Interviewer: The target is a MerR family transcriptional regulator from Salinisphaera.

Target sequence: MSDIHAPSLVCEHLPGDHTVSLGQLARACDMHAEWIIELVEHGVIEPAARHRGPQDVTVWYFSTTHLVRARRAARLHRDLAVNTPGLALALELMDEITTLRAELDATRERTPPASARD

Starting binder: SDDDDDKRLFKRLRRKAKYLRRVKRGLRSSDNSDDDENKPLLRIIEIIQAQLDELLEEAEEIREEEEESG

The predicted pose of the binder on its target:
Amino acid sequence: MSDIHAPSLVCEHLPGDHTVSLGQLARACDMHAEWIIELVEHGVIEPAARHRGPQDVTVWYFSTTHLVRARRAARLHRDLAVNTPGLALALELMDEITTLRAELDATRERTPPASARD
Amino acid sequence: SDDDDDKRLFKRLRRKAKYLRRVKRGLRSSDNSDDDENKPLLRIIEIIQAQLDELLEEAEEIREEEEESG
């Protein structure tokens, strides 16, 4: 009984832990709100969801992390013509490569390829 | 321990490389009606694959050095 097709339009301006609205995301990406909804539906971004009010409506809460990811998605979409299912895969793979490189770099600092080992 | 963490990392690298090869094969063997839609994704995946292959080469070098030192 999730109702995520009608995200809240309430703007909550909270200091510190920034909550970004659907409209703010769309404007930051220079895209329509429907495109942001596609990102959520394809798993490109995964906002926090809460049930609110007497009708148990699902409300999405986005963060600045989602904003950064959505802007990356928008650049890939506009500049390289990557469709929404492709964005989900491409961004996940790009994130994973970044993580694997960082982990391997840490391993190399402990066990350098050309220098002493314990 | 650091040895166990390194072995898990190397397994993750190899597993991801196999995964990317399967994804590329699936995107190339898709019906030609989708080939323009898959072309940008294939280009990005090829770049990612090359980066992963570089990581695998670096990881193998570290593994060889760990085996030499015991």
């Amino acid at each position: 009984m999730s109702d995520i097709h009608a995200p809240s339009l309430v703007c909550e301006h909270l200091p510190g832990d920034h909550t970004v609205s659907l409209g703010q995301l769309a404007r930051a990406c220079d895209m329509h709100a429907e495109w942001i909804i596609e990102l959520v539906e394809h798993g490109v971004i995964e906002p926090a969801a809460r049930h609110r009010g007497p009708q148990d409506v699902t409300v999405w809460y986005f963060s600045t992390t989602h904003l950064v990811r959505a802007r990356r998605a928008a650049r890939l979409h506009r500049d390289l013509a990557v469709n929404t299912p492709g964005l989900a895969l491409a961004l996940e793979l790009m994130d994973e490569i970044t993580t694997l490189r960082a982990e391997l770099d840490a391993t190399r600092e402990r066990t350098p390829p050309a220098s002493a080992r314990d | 321990s650091d040895d166990d963490d390194d072995k898990r990392l190397f397994k993750r690298l190899r597993r991801k490389a196999k995964y990317l090869r399967r994804v590329k094969r699936g995107l190339r063997s898709s019906d030609n009606s989708d080939d323009d839609e898959n072309k940008p994704l294939l280009r990005i995946i090829e770049i990612i694959q090359a980066q992963l292959d570089e990581l695998l080469e670096e990881a193998e070098e570290i593994r060889e050095e760990e085996e030499e030192s015991g």

Designer: Every structure and binding effect discussed here is predicted by computation, not measured.

Interviewer: The first round changes the binder with E58N and E65K. What do the old residues touch?

Designer: Both are in the second helix. E58 meets target L104 and forms a salt bridge with R108, while E65 meets target P113 and hydrogen-bonds to the A114 backbone. The variant ties with the starting design in silico, so that remains the incumbent. N58 only grazes its partners and K65 shifts to target T111, suggesting that the lost polar bonds are dispensable.

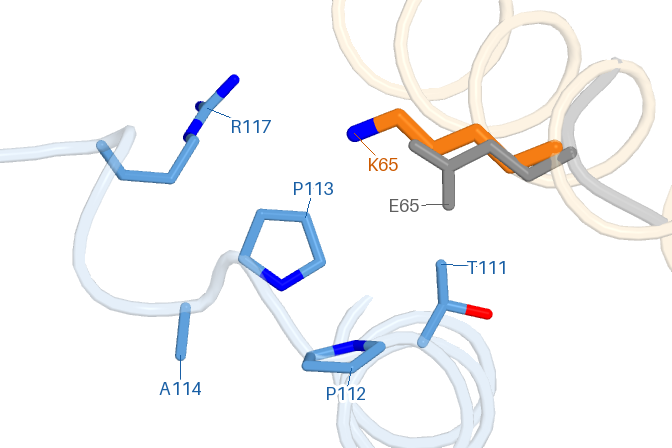
E65K near target T111, P113 and A114, with the old side chain gray, the new one orange and target residues blue. In every panel, a dashed line is a polar contact in that particular model; some don't hold up in repeat predictions, and the text doesn't count them.

Interviewer: What about P40F?

Designer: P40, early in the second helix, rests against target L80 and A81. The change underperforms the incumbent in silico by a wide margin. No reliable binding arrangement emerges, so I can only infer that the ring is too bulky here.

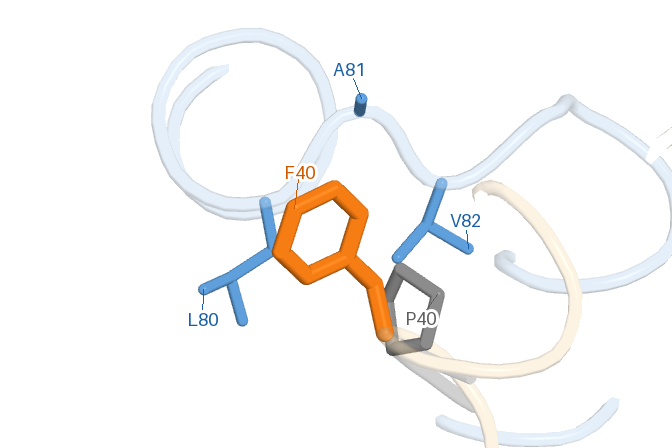
P40F with target L80, A81 and V82.

Interviewer: And E58L with I62R?

Designer: E58 has its bridge to target R108, and I62 lies against target L104, T107, R108 and T111. The pair underperforms in silico. L58 keeps only L104. R62 hydrogen-bonds to the T107 backbone but brings a positive charge near target R110. Repulsion may contribute, though neither change is isolated.

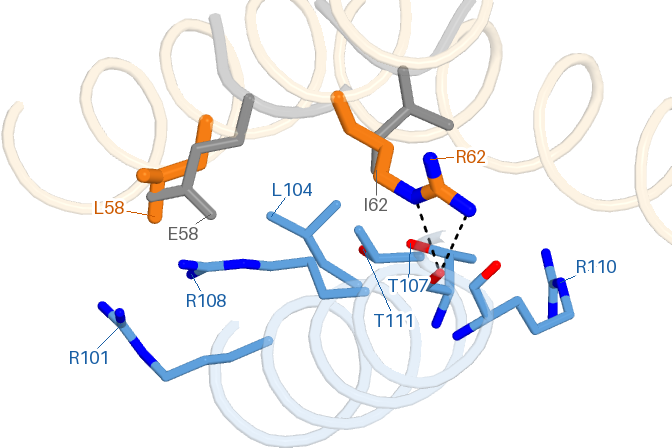
I62R and E58L with target L104, T107, R108 and R110.

Interviewer: How does P40L fare?

Designer: It replaces the proline beside target L80 and A81, and it heavily underperforms in silico. As with phenylalanine, the binder's placement is uncertain. There may be little room for any large side chain here.

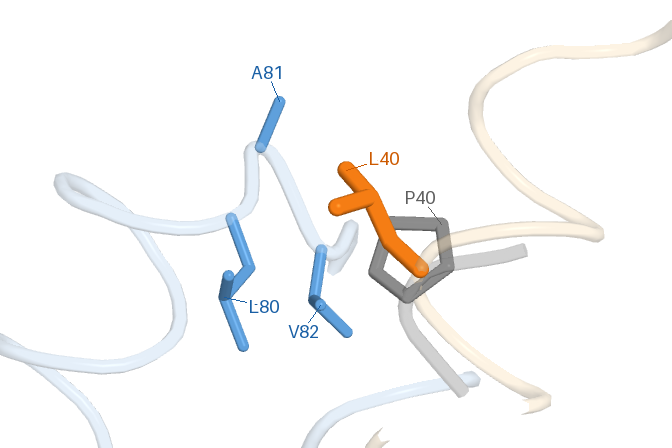
P40L with target L80, A81 and V82.

Interviewer: What happens with I48T?

Designer: I48, midway along the second helix, nestles against target L93 and I97. In silico, the variant underperforms. Threonine reaches the same residues, but being smaller and polar, it probably covers these hydrophobic side chains less well. Binder K16 also loses its salt bridge to target E96, while binder R12 gains one.

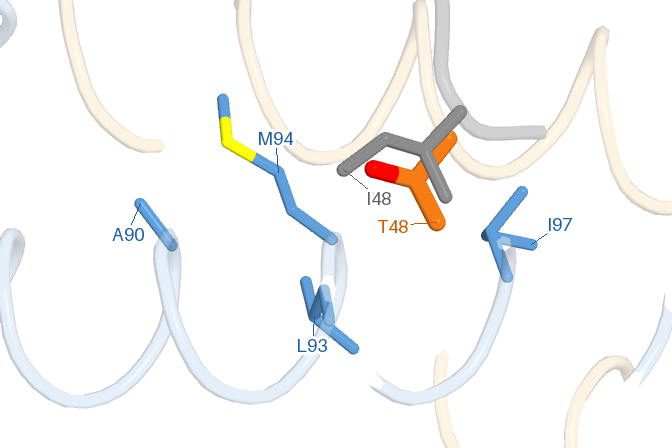
I48T with target A90, L93, M94 and I97.

Interviewer: Next come D2E and L52N.

Designer: D2, at the start of the first helix, forms a salt bridge with target R110, and L52 touches target I97. The result is level with the incumbent in silico, so neither is kept. E2 loses the bridge, while N52 still meets I97. Position 52 seems more tolerant of polarity than 48, although it changes here alongside another residue.

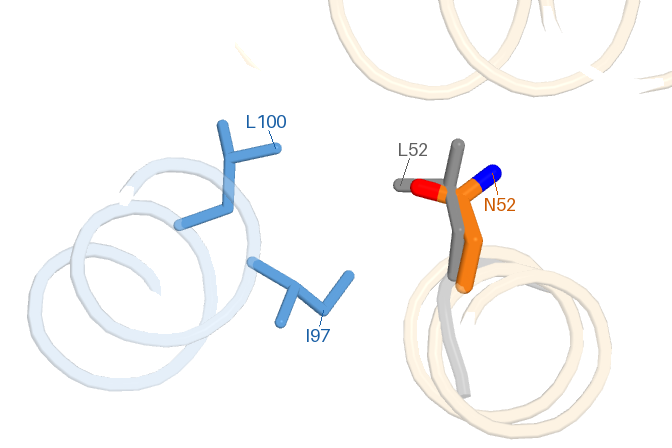
L52N with target I97 and L100.

Interviewer: What of D2Q and E65D?

Designer: D2 pairs with target R110, and E65 reaches target P113 and A114. This is another draw in silico. Q2 and D65 make only faint contact, and binder E58 loses its bridge to target R108. These outlying polar bonds probably add little, perhaps because water competes for them.

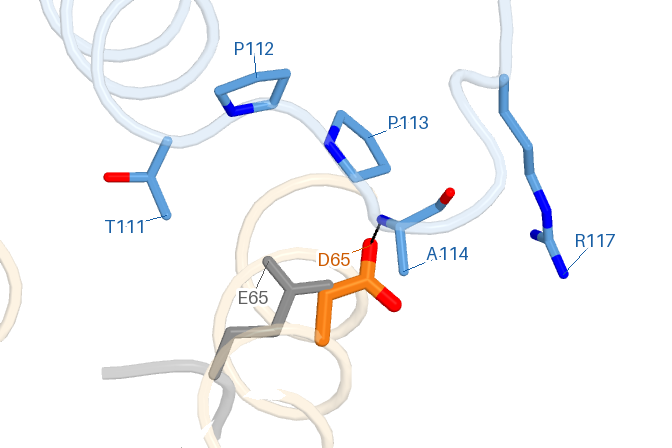
E65D with target T111, P113, A114 and R117.

Interviewer: The next round combines K16L and L55M.

Designer: K16, in the first helix, forms a salt bridge with target E96. L55, in the second, lies against target L100, R101 and L104. The pair outperforms in silico and becomes the incumbent. L16 brushes target L93, E96, I97 and L100, while M55 keeps the leucine's partners and adds I97. Binder R12 takes over the E96 bridge. Fuller hydrophobic coverage with that charge still paired is a plausible reason, but I cannot credit either change alone.

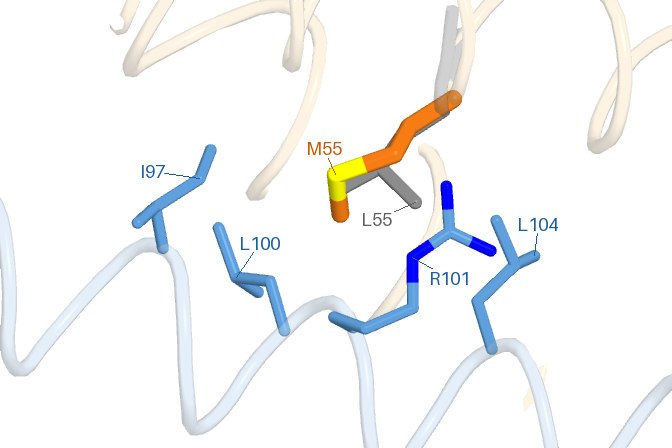
L55M with target I97, L100, R101 and L104.

Interviewer: On that background, what do I44W and E58Y do?

Designer: I44 touches target L80 and A90, and E58 now bridges to target R101 and R108. This variant underperforms severely in silico. W44 extends to target L93 and M94, and Y58 trades the salt bridges for a hydrogen bond to R108. Meanwhile, binder I48 loses target L93, P40 loses A81 and I62 loses T111. The tryptophan may crowd out its neighbours, though the tyrosine could share the blame.

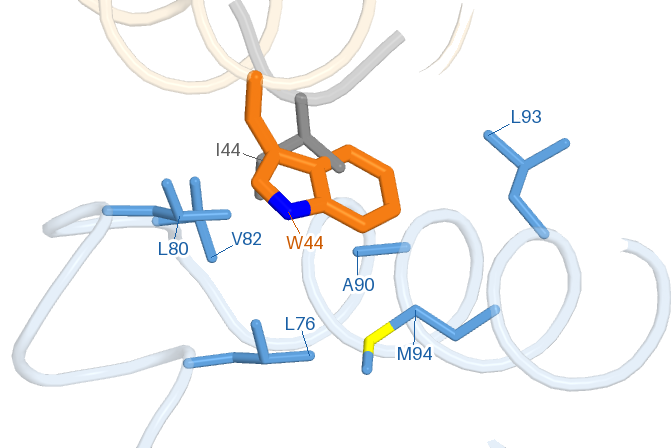
I44W with target L76, L80, A90, L93 and M94.

Interviewer: What about P40G?

Designer: In the incumbent, P40 sits against target A81 and V82. Glycine outperforms it in silico, giving a new incumbent that also carries L16 and M55. G40 only skims target L80 and V82, while binder I44 gains target L76 and binder L41 loses target L89. Removing bulk may let the helix settle better, which would also fit the results for phenylalanine and leucine.

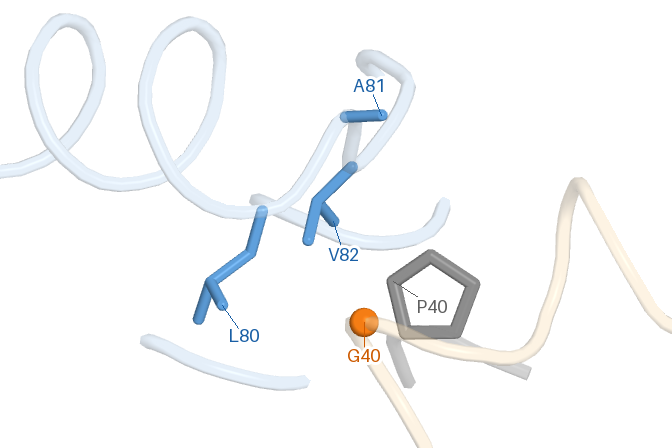
P40G with target L80, A81 and V82.

Interviewer: And Q51E?

Designer: Q51, in the second helix, has only glancing contact with target I97. The change matches the incumbent in silico and is not kept. E51 forms a salt bridge with target R101, but binder E58 already pairs with that arginine, so another partner may add little.

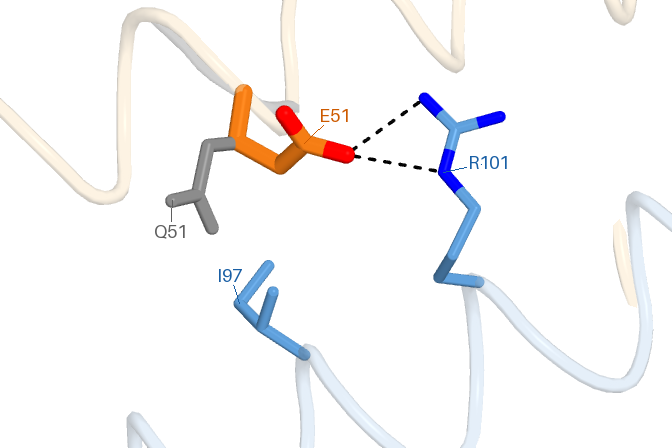
Q51E with target I97 and R101.

Interviewer: How does S69A do?

Designer: S69, at the binder's far end, has no lasting contact with the target. In silico the change is neutral, and the incumbent stays. Alanine makes no steady contact either, which probably explains it, although binder E65 picks up a bridge to target R108.

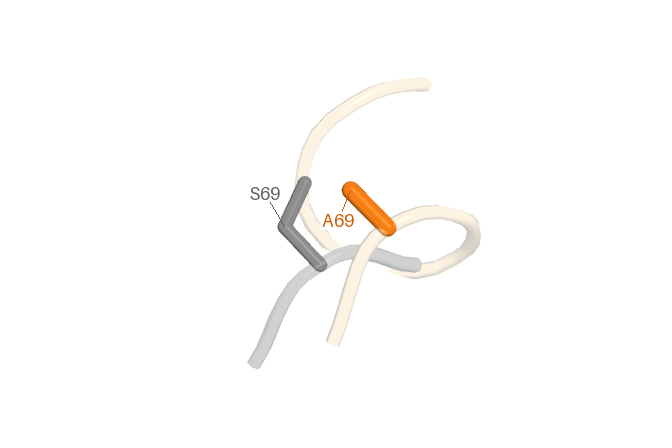
S69A, with no target residue near enough to be drawn.

Interviewer: And Q51E and S69A together?

Designer: They replace the glutamine grazing target I97 and the serine away from the interface. The combination also ties in silico and is set aside. E51 again bridges to target R101 and A69 stays clear, with no sign that they reinforce each other.

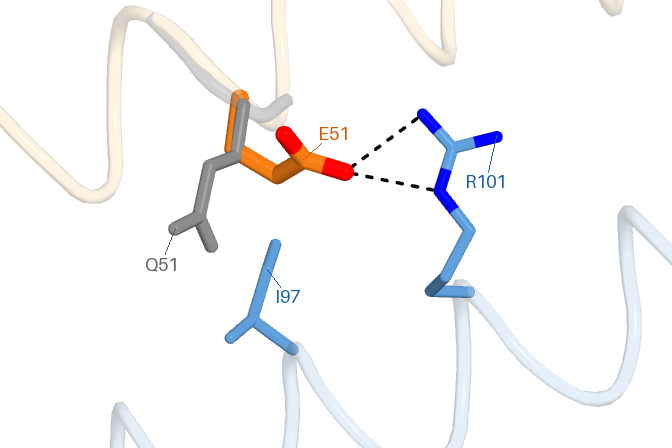
Q51E, in the paired variant, with target I97 and R101.

Interviewer: Next are L41N and I62F.

Designer: L41 lies against target G86 and A90, and I62 against target T107, R108 and T111. Together the changes underperform in silico. N41 turns to hydrogen-bond with target N83, F62 loses T111, and binder I44 loses target L76. The new hydrogen bonding may not repay the lost nonpolar contact, but the two changes cannot be separated.

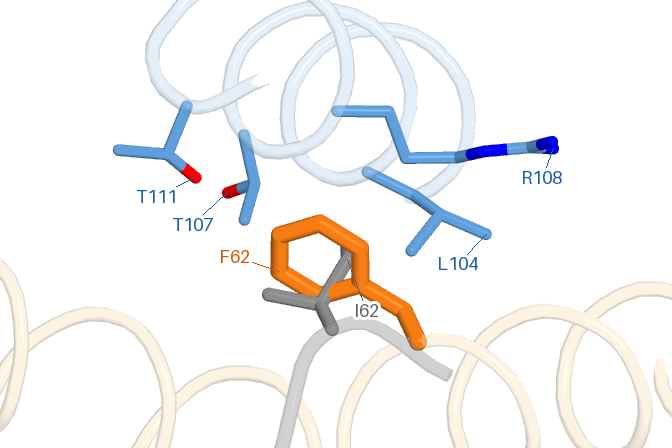
I62F with target L104, T107, R108 and T111.

Interviewer: What follows from L13R and A59N?

Designer: L13, in the first helix, rests on target L100, and A59, in the second, just reaches target L104. The variant underperforms the incumbent in silico by a long way. R13 still meets L100, but N59 has no steady contact, and binder D6 loses its bonds to target T107 and R110. A charge against that leucine could be costly, though the asparagine may matter too.

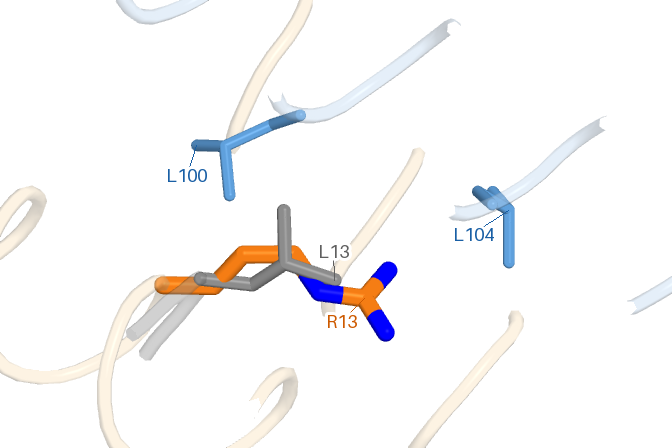
L13R with target L100 and L104.

Interviewer: And L13M?

Designer: It replaces the same leucine against target L100. In silico it performs on a par with the incumbent, which stays. Methionine keeps that contact, suggesting that another nonpolar side chain of similar size serves about as well.

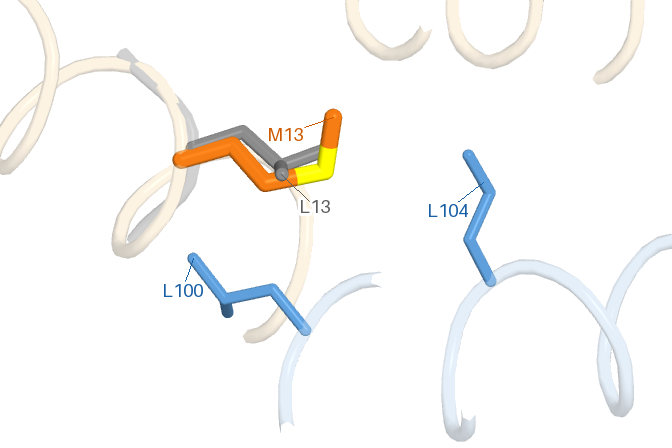
L13M with target L100 and L104.

Interviewer: What does E65N do?

Designer: E65 touches target P113 and A114 and hydrogen-bonds to the latter's backbone. The change makes no clear difference in silico and is not kept. N65 retains both contacts without the hydrogen bond, consistent with the tolerance seen in the variants carrying lysine or aspartate here.

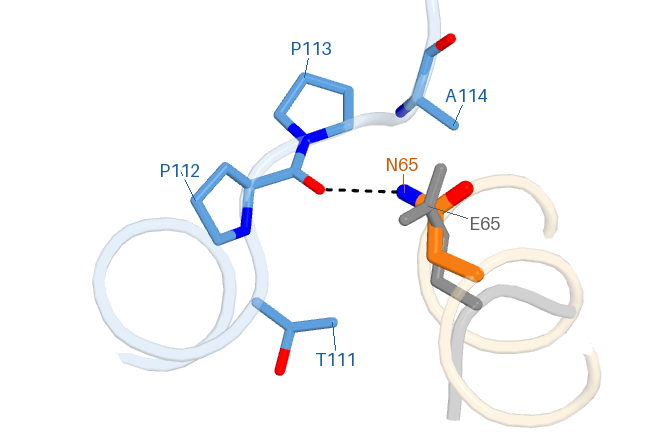
E65N with target T111, P112, P113 and A114.

Interviewer: Which design is best overall?

Designer: The one carrying K16L, P40G and L55M. It far outperforms the starting design in silico, with a confidently predicted interface.

Final binder: SDDDDDKRLFKRLRRLAKYLRRVKRGLRSSDNSDDDENKGLLRIIEIIQAQLDEMLEEAEEIREEEEESG

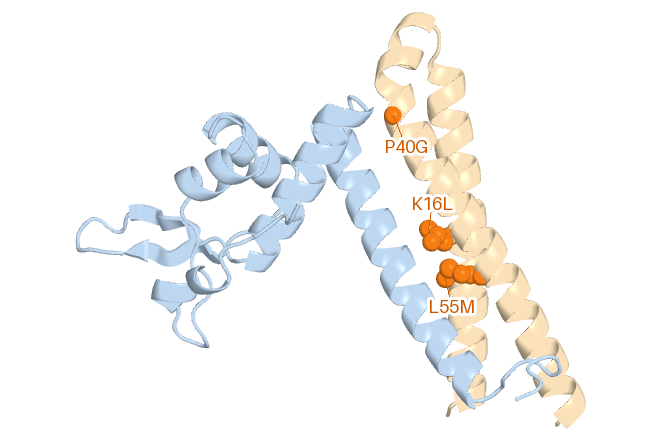
The final complex, with the target pale blue, the binder pale orange and side chains that differ from the start as orange spheres.

Interviewer: So what does this target want from a binder?

Designer: The predictions favor nonpolar coverage of the target's helical stripe of A90, L93, I97, L100 and L104. The binder's first helix supplies L9, L13, L16, Y19 and L20, and its second supplies L41, I44, I48, L52 and M55, with I62 further along at target T107, R108 and T111. Medium-sized hydrophobic side chains suit most of these positions, including leucine or methionine at 13 and the pairing of L16 with M55. At 40, beside the target's A81 and V82 loop, glycine is the favored residue among those tried.

Around that core, binder R12 pairs with target E96 and E103, D2 and D6 with R110, and E58 with R101 and R108. Positions 2, 51, 65 and 69 appear tolerant, and an extra salt bridge at 51 brings no clear predicted gain.

The predictions argue most clearly against bulk at 40 and threonine at 48. With less certainty, since these come from paired changes, they also disfavor arginine at 13 or 62, asparagine at 41 or 59, leucine at 58, and aromatic rings at 44, 58 or 62.